# Tuning a minibinder against a VOC family protein

The target was a VOC family protein from Phenylobacterium sp.

Target sequence: MRMNRHGIATALILSVLLPRASAGVASEAAGPLTDVQLMQITLPAKDLDRSIAFYQGVLGVRLLFRVPGAAFLDAGGVRLRLERSDAHAPTGAVELYFSDPGLARAKPLADRGVRFLGPPETVQHLATTDVQLLEFTDPDGNALALMGEAPKAANPH

Starting binder sequence: PLREIYDGIEFYVLEAELDDDGIVSLHVLAIDEDGNEEIIDVEMPFEPNDSGDDVDDQLIAAIKEVLKDLAWYVKHR

Folding the sequences together gives this model.
């Protein structure tokens, strides 16, 4: 007797292919860090007071406390550690992205003295919005950015 | 002195001073699980709220929150 049940397996594949709009893609077996959150990022600070004034005073990132040689801030639940470093410590190898819908924080940051490296850059086109990126640096040259969905740059009419 | 234990690190707050700018300066003795001792100078912002809670109780609570984070720093630096 032929195994006509092979069509049932095909039907199960089709059921799995039914769209789930929010289905996450867990390709590969889950690894040891699948369920963890990024907890802390450490950045070099050649002048710790200057870096605290920038992150807390200009960006408004909440200072938790400081010790000799380091400061700890709360960046949206990720701990930002500013670590005193020598003048030659490498910077800029990693870029930090702050989520900013509509790039709404660009103007308040500019008013506080942030100099963006250029105009917003579109990095993805979506149906009604674009994902835009707006880059700047901290006092040590560590790379920072605002990133978020913004209305398409339509011709104003 | 305020004594707290977090993540196996024993803390004694030897001195705490609030300045006119709202900065608290702490001298903290930290003793790890092996008995190693260190004095750590800590500065933290302190902004009392309008909750009706006593300001000293608010300060103690804020210091405890900092000591929790400090324990992690001492353990993993």
């Amino acid at each position: 007797m032929r195994m006509n049940r092979h069509g049932i397996a095909t039907a199960l594949i089709l059921s799995v292919l039914l769209p789930r709009a929010s289905a996450g893609v867990a390709s590969e077996a889950a690894g040891p860090l699948t369920d963890v959150q990024l907890m802390q990022i450490t950045l070099p600070a050649k002048d710790l007071d200057r870096s605290i004034a920038f992150y807390q005073g200009v960006l408004g990132v909440r200072l938790l406390f400081r010790v000799p040689g380091a400061a700890f801030l709360d960046a949206g639940g990720v701990r930002l550690r500013l670590e005193r470093s020598d003048a030659h410590a490498p910077t800029g190898a990693v870029e930090l992205y702050f989520s900013d819908p509509g790039l709404a924080r660009a103007k308040p940051l500019a008013d506080r003295g942030v100099r963006f490296l250029g105009p917003p850059e579109t990095v993805q086109h979506l149906a009604t919005t674009d994902v835009q990126l707006l880059e700047f640096t901290d006092p040590d040259g560590n790379a920072l950015a605002l990133m978020g969905e913004a209305p398409k740059a339509a011709n104003p009419h | 002195p305020l004594r707290e234990i977090y993540d196996g690190i024993e803390f004694y707050v030897l001195e705490a001073e609030l300045d006119d700018d709202g900065i608290v300066s702490l001298h903290v003795l930290a003793i790890d699980e092996d008995g190693n001792e260190e004095i750590i100078d800590v500065e933290m912002p302190f902004e009392p709220n309008d909750s009706g809670d006593d300001v000293d109780d608010q300060l103690i609570a804020a210091i405890k929150e900092v000591l929790k984070d400090l324990a992690w720093y001492v353990k993993h630096r």

Every structure and binding outcome here was computed, and none was checked by experiment.

## Strand 4 and the helix

Round 1 combined P45Y and Y73N. The binder's P45, on strand 4, had rested on target L63, while its helix residue Y73 lay against target V67, F72 and R81. With the starting design as the parent, the pair sharply lowered predicted affinity. Y45 still met target L63, and N73 kept target F72 and hydrogen-bonded to target R81, but lost target V67. A small amide may have been a poor replacement for the ring, although either substitution could have been responsible.

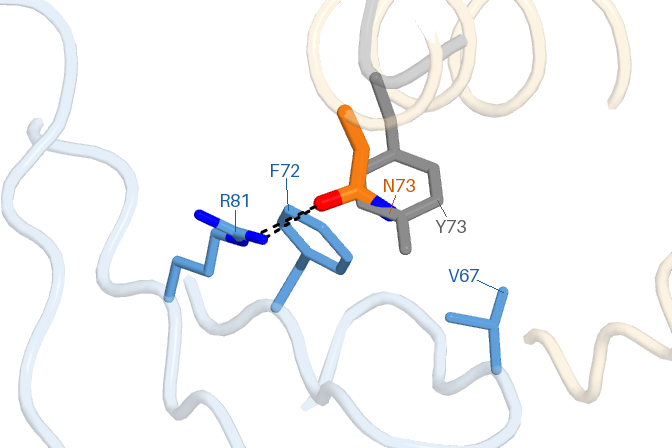
Y73N near target V67, F72 and R81, with the old side chain gray, the new one orange and target residues blue. In every panel, a dashed line is a polar contact in that particular model; only those that persist from model to model count as bonds in the text.

Round 2 made M44A and L70I in the binder. M44 had packed against target F65, and L70 had grazed target F65 and V67. This variant was predicted to bind less strongly. A44 still reached target F65 and binder W72 picked up target R79, but I40 lost target V67, V66 lost target F65, and the salt bridge from D69 to target R79 disappeared. Such scattered losses suggested that the binder had shifted on the surface.

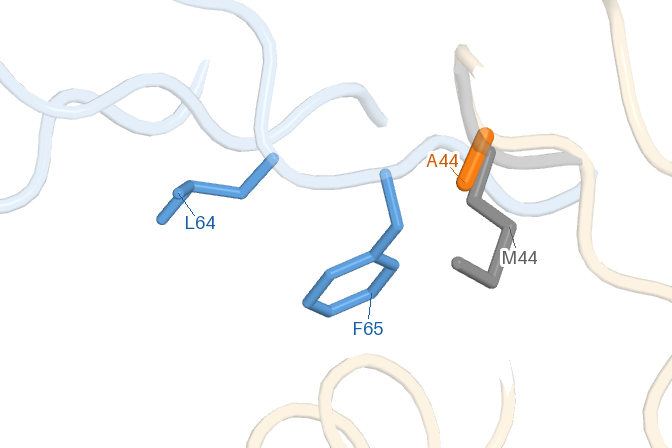
M44A beside target L64 and F65.

Round 3 paired I40A, at a strand residue leaning on target V67, with L70N, at the leucine skimming target F65 and V67. Modelled affinity afterwards was greatly reduced. No reliable bound arrangement emerged, so there were no new contacts to read. Both substitutions removed hydrophobic surface near target V67, a plausible cause.

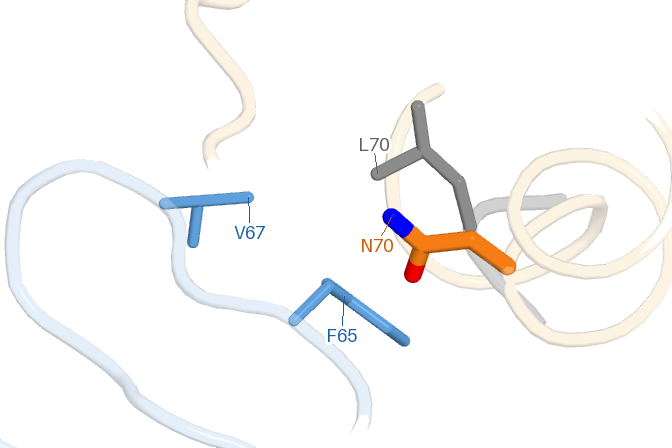
L70N with target F65 and V67.

Round 4 introduced Y73Q, replacing the ring on target V67, F72 and R81, and R77E, at the binder's terminal residue, which had brushed target R81. Relative to the parent, they lowered computed affinity. Q73 hydrogen-bonded to target Q40 and R81 and kept target F72, D69 added packing on target R79, and E77 found no lasting partner. The new hydrogen bonds apparently did not repay what was given up, including contact with target V67.

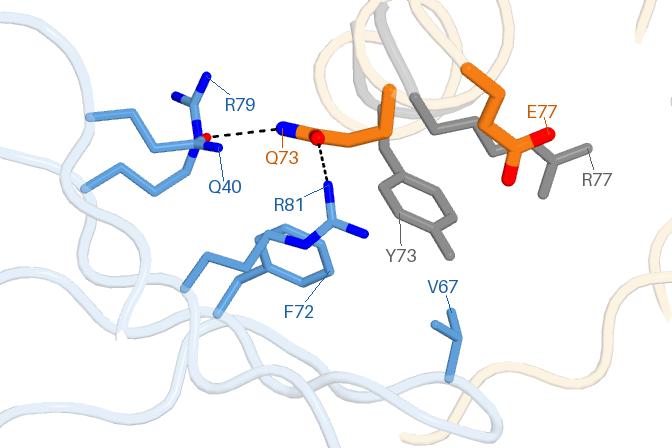
Y73Q and R77E with target Q40, V67, F72, R79 and R81.

Round 5 tried V42Y and M44W, at two strand positions that both sat on target F65. The variant was expected to bind far less strongly and could not be placed on the target with confidence. Two large rings were probably more than the space around that phenylalanine could hold. The starting design remained the parent.

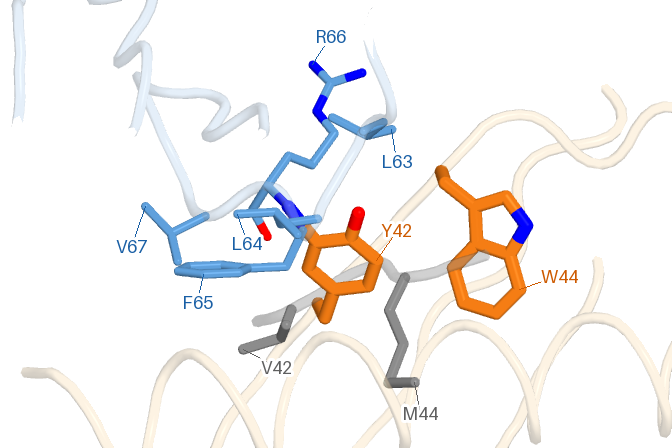
V42Y and M44W opposite the target strand from L63 to V67.

## Around target P68, R66 and F72

Round 6 brought D41P and W72F. Binder D41 had touched target P68, and W72 had reached target M39 and Q40. Predicted affinity improved, and this design became the parent. P41 stayed on target P68, while binder F72 made no persistent contact. An uncharged side chain may have suited the target's proline better, or the bulky tryptophan may have hindered seating, but the contacts did not settle which.

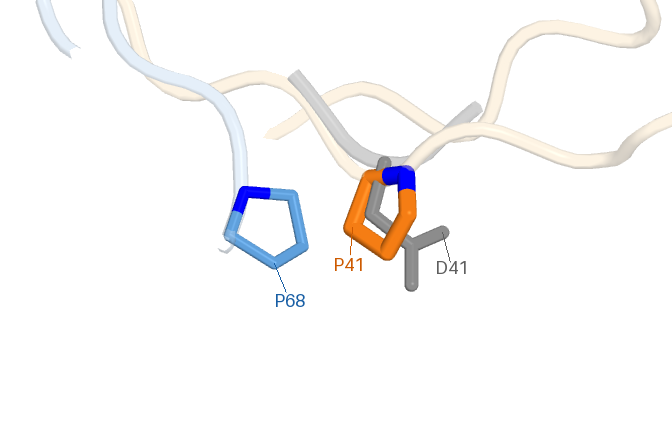
D41P next to target P68.

Round 7 applied P41V and Y73V. In the new parent, P41 met target P68, and Y73 lay among target V67, A70, F72 and R81. Against that baseline, the substitutions lowered modelled affinity. V41 only skimmed target R66, V67 and P68, V42 gained target V67, and V73 retained just target F72. Valine was probably too short to fill the tyrosine's place, and it is also a poor helix former.

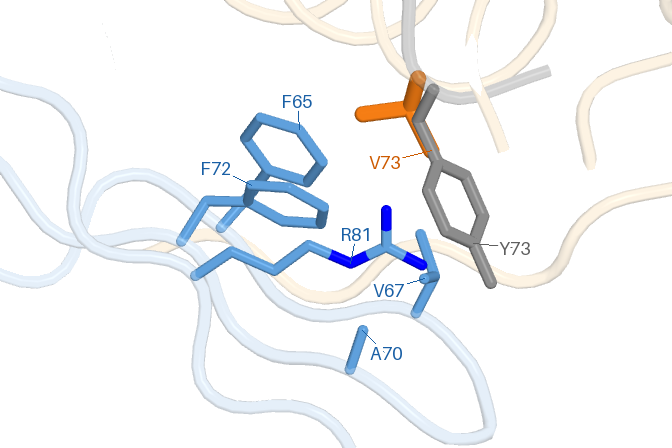
Y73V among target F65, V67, A70, F72 and R81.

Round 8 combined E43K with Y73M, at that same tyrosine. Binder E43 had packed on target R66 and shared a backbone hydrogen bond with it. The variant was predicted to bind less strongly. K43 preserved both interactions and binder F72 gained target M39, but M73 held only target F72. A flexible hydrophobic chain seemingly could not cover what the ring had, and lysine beside the target's arginine may have added repulsion.

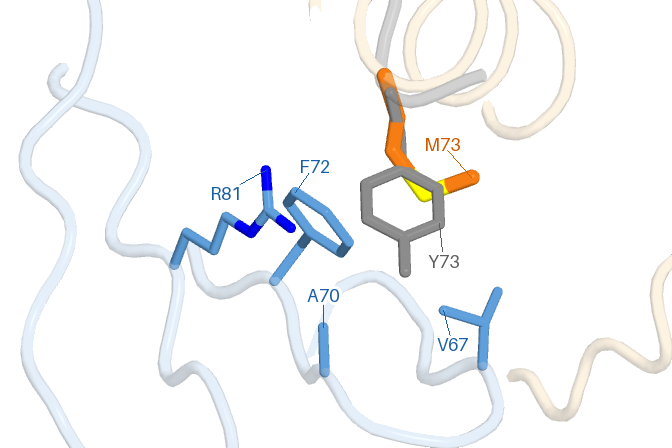
Y73M with target V67, A70, F72 and R81.

Round 9 repeated P41V, at the contact with target P68, alongside F72Q, where the binder had no steady partner. Computed affinity was essentially unchanged, and the parent was retained. V41 again grazed target R66 to P68, and Q72 stayed free. This pointed to Y73V as the likelier cause of the loss in round 7. It also suggested that round 6 owed more to removing aspartate or tryptophan than to their particular replacements.

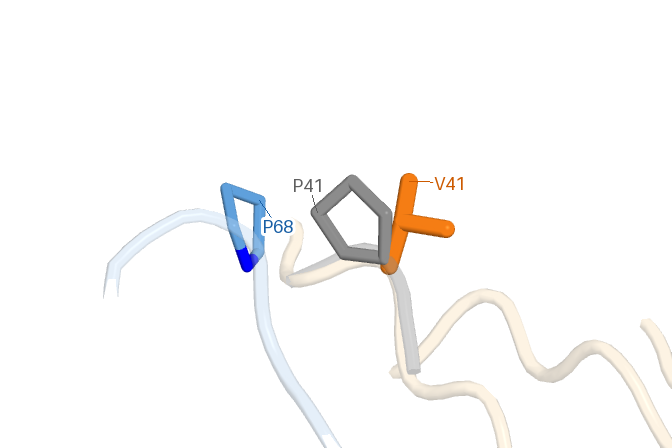
P41V beside target P68.

## The helix near target F65 and the periphery

Round 10 made V66I and F72M on the binder's helix. V66 had rested on target F65, while binder F72 had no regular contact. Compared with the parent, the pair left predicted affinity near baseline and was not kept. I66 sat on target F65 as valine had, and M72 just brushed target R79. There appeared to be room for an extra carbon at position 66, but little to gain from it.

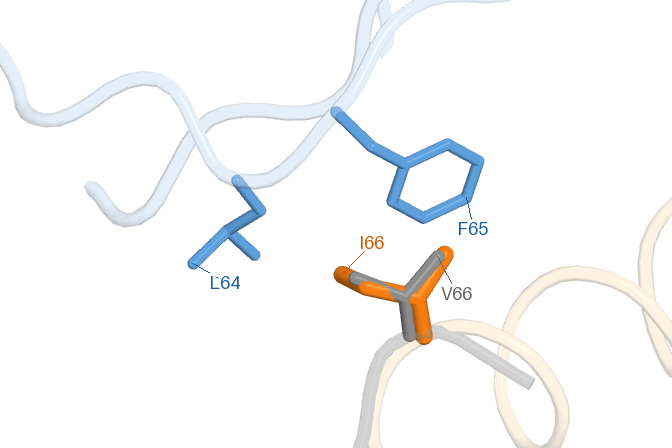
V66I near target L64 and F65.

Round 11 tested H27R on the binder's strand 3 and A61N on its helix, where neither original residue had engaged the target. The variant was expected to bind about as strongly, and the parent stayed. Neither new side chain found a partner, so these positions were presumably too far from the interface to matter much.

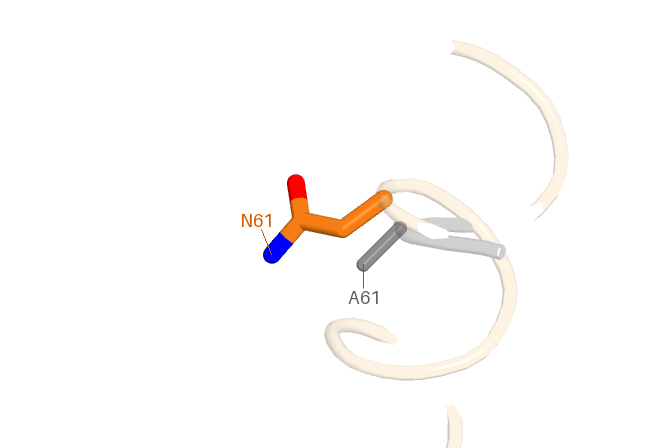
A61N, with no target residue close enough to be drawn.

## The paired strands and the adjoining helix face

Round 12 joined V42Y to P45A, at binder residues that had packed on target F65 and L63, respectively. Modelled affinity was greatly reduced, and no trustworthy complex was obtained. Both variants carrying Y42 had now behaved this way, consistent with crowding at target F65, though that substitution was never tested alone.

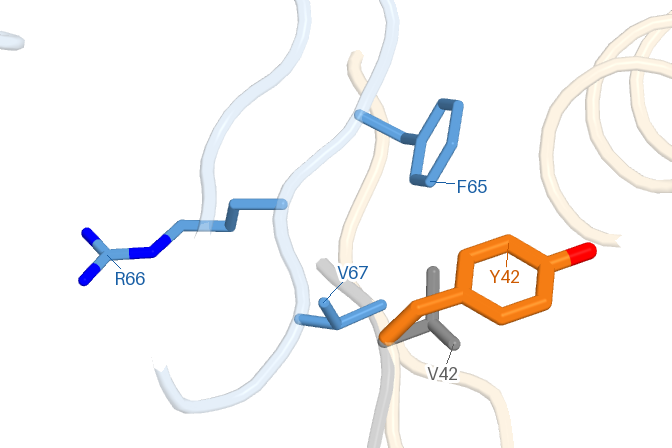
V42Y facing target F65, R66 and V67.

Round 13 made L70N and R77K. Binder L70 had lightly touched target F65 and V67, as R77 had target R81. With the parent as baseline, the pair steeply lowered predicted affinity. N70 kept the same glancing contacts and K77 had no steady ones, a change too small to explain the result. One possibility was that L70 supported the packing between the binder's helix and sheet, a job ill suited to a polar amide.

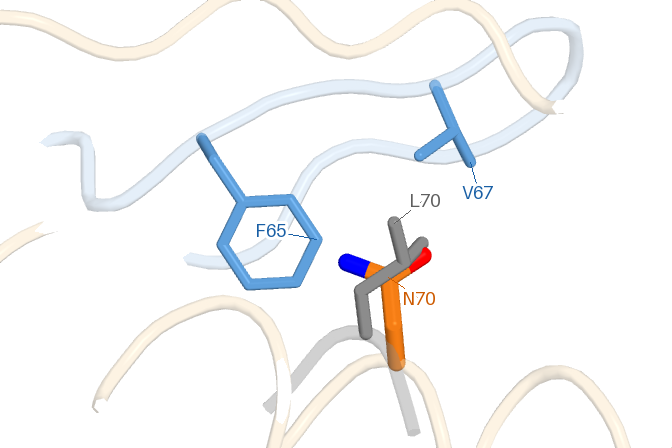
L70N near target F65 and V67.

Round 14 combined E43R, at the residue paired with target R66, and L70K, at the edge of target F65 and V67. This variant was predicted to bind far less strongly, with no dependable docking geometry. Lysine may have put a charge into hydrophobic surroundings, while R43 may have repelled target R66. The two effects could not be separated.

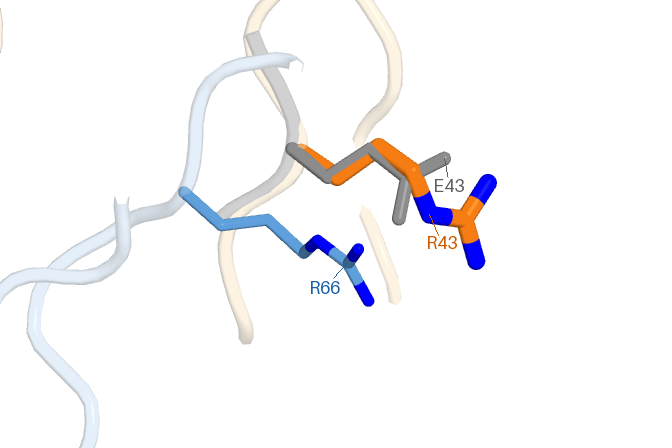
E43R beside target R66, with the variant laid onto the parent's pose.

Round 15 introduced P45S and Y73R. Binder P45 had covered target L63, and Y73 had contacted target V67, A70, F72 and R81. Computed affinity was much reduced, and the binder's placement became uncertain. Arginine would have brought positive charge to a largely hydrophobic patch beside target R81, and serine offered target L63 little to pack against, so both could have contributed.

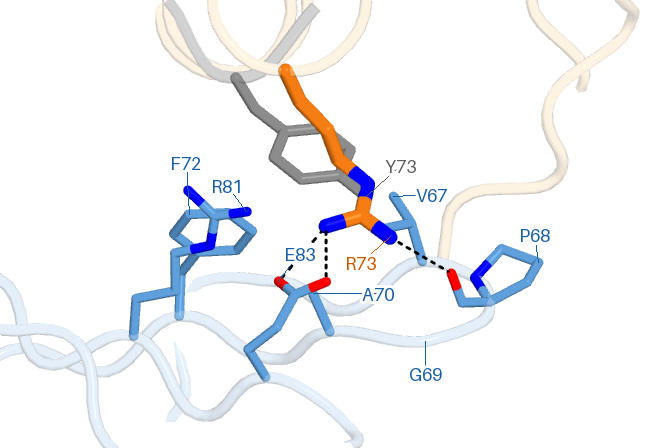
Y73R with surrounding target residues, including V67, A70, F72 and R81.

Round 16 made I60T and D69L on the binder's helix. I60 had no stable target contact, whereas D69 had packed on target F65 and formed a salt bridge with target R79. Relative to the parent, the substitutions raised predicted affinity, and both were kept. T60 remained off the interface, and L69 packed against target F65 and R79. Leucine plausibly suited the aromatic ring and the arginine's aliphatic stem well enough to outweigh the lost salt bridge, though a contribution from I60T could not be excluded.

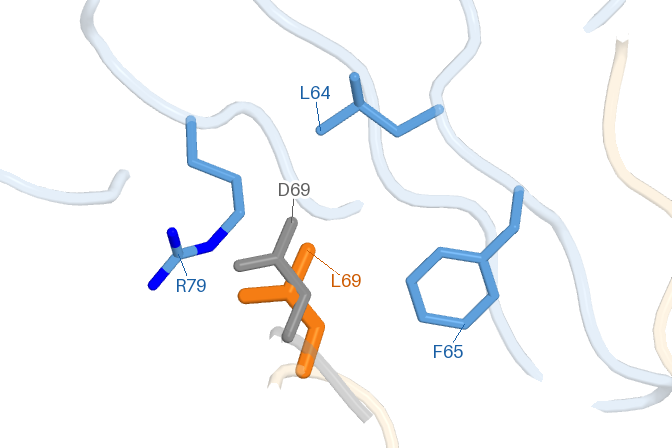
D69L with target L64, F65 and R79.

## The interface as a whole

The best design came from round 16. It carried D41P, I60T, D69L and W72F, had a confidently modelled interface, and was predicted to bind far better than the starting design.

Final binder sequence: PLREIYDGIEFYVLEAELDDDGIVSLHVLAIDEDGNEEIIPVEMPFEPNDSGDDVDDQLTAAIKEVLKLLAFYVKHR

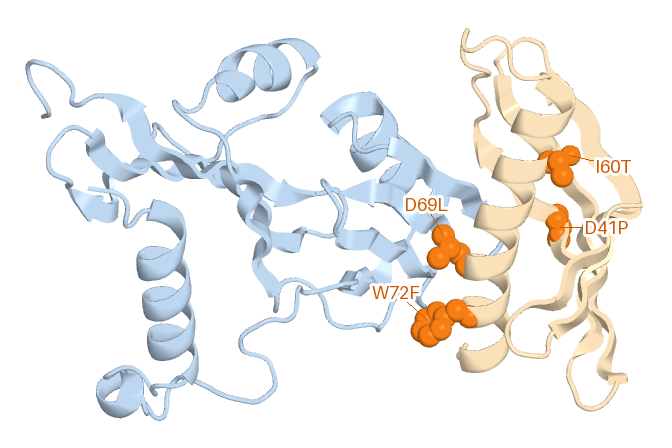
The whole final complex, with the target pale blue, the binder pale orange and side chains that differ from the start as orange spheres.

The predictions favored a binder that paired a strand with the backbone of target R66, through E43, and covered the neighboring surface with modest hydrophobic side chains. Binder I40 met target V67, P41 met target P68 (valine also seemed acceptable at 41), and P45 met target L63. Binder V42, M44, L69 and either valine or isoleucine at 66 surrounded target F65. Tyrosine at 73 spanned target V67, A70, F72 and R81, and leucine was preferred at 70 despite its slight contact. Binder positions 27, 61 and 72 tolerated change.

Because substitutions always came in pairs, the warnings remained inferences. The predictions disfavored variants with large aromatics at 42 or 44, alanine at 40 or 44, polar or charged residues at 70, a positive charge at 43 opposite target R66, or any tested replacement of P45 or Y73. Overall, they favored well-fitted nonpolar packing over side-chain hydrogen bonds and salt bridges.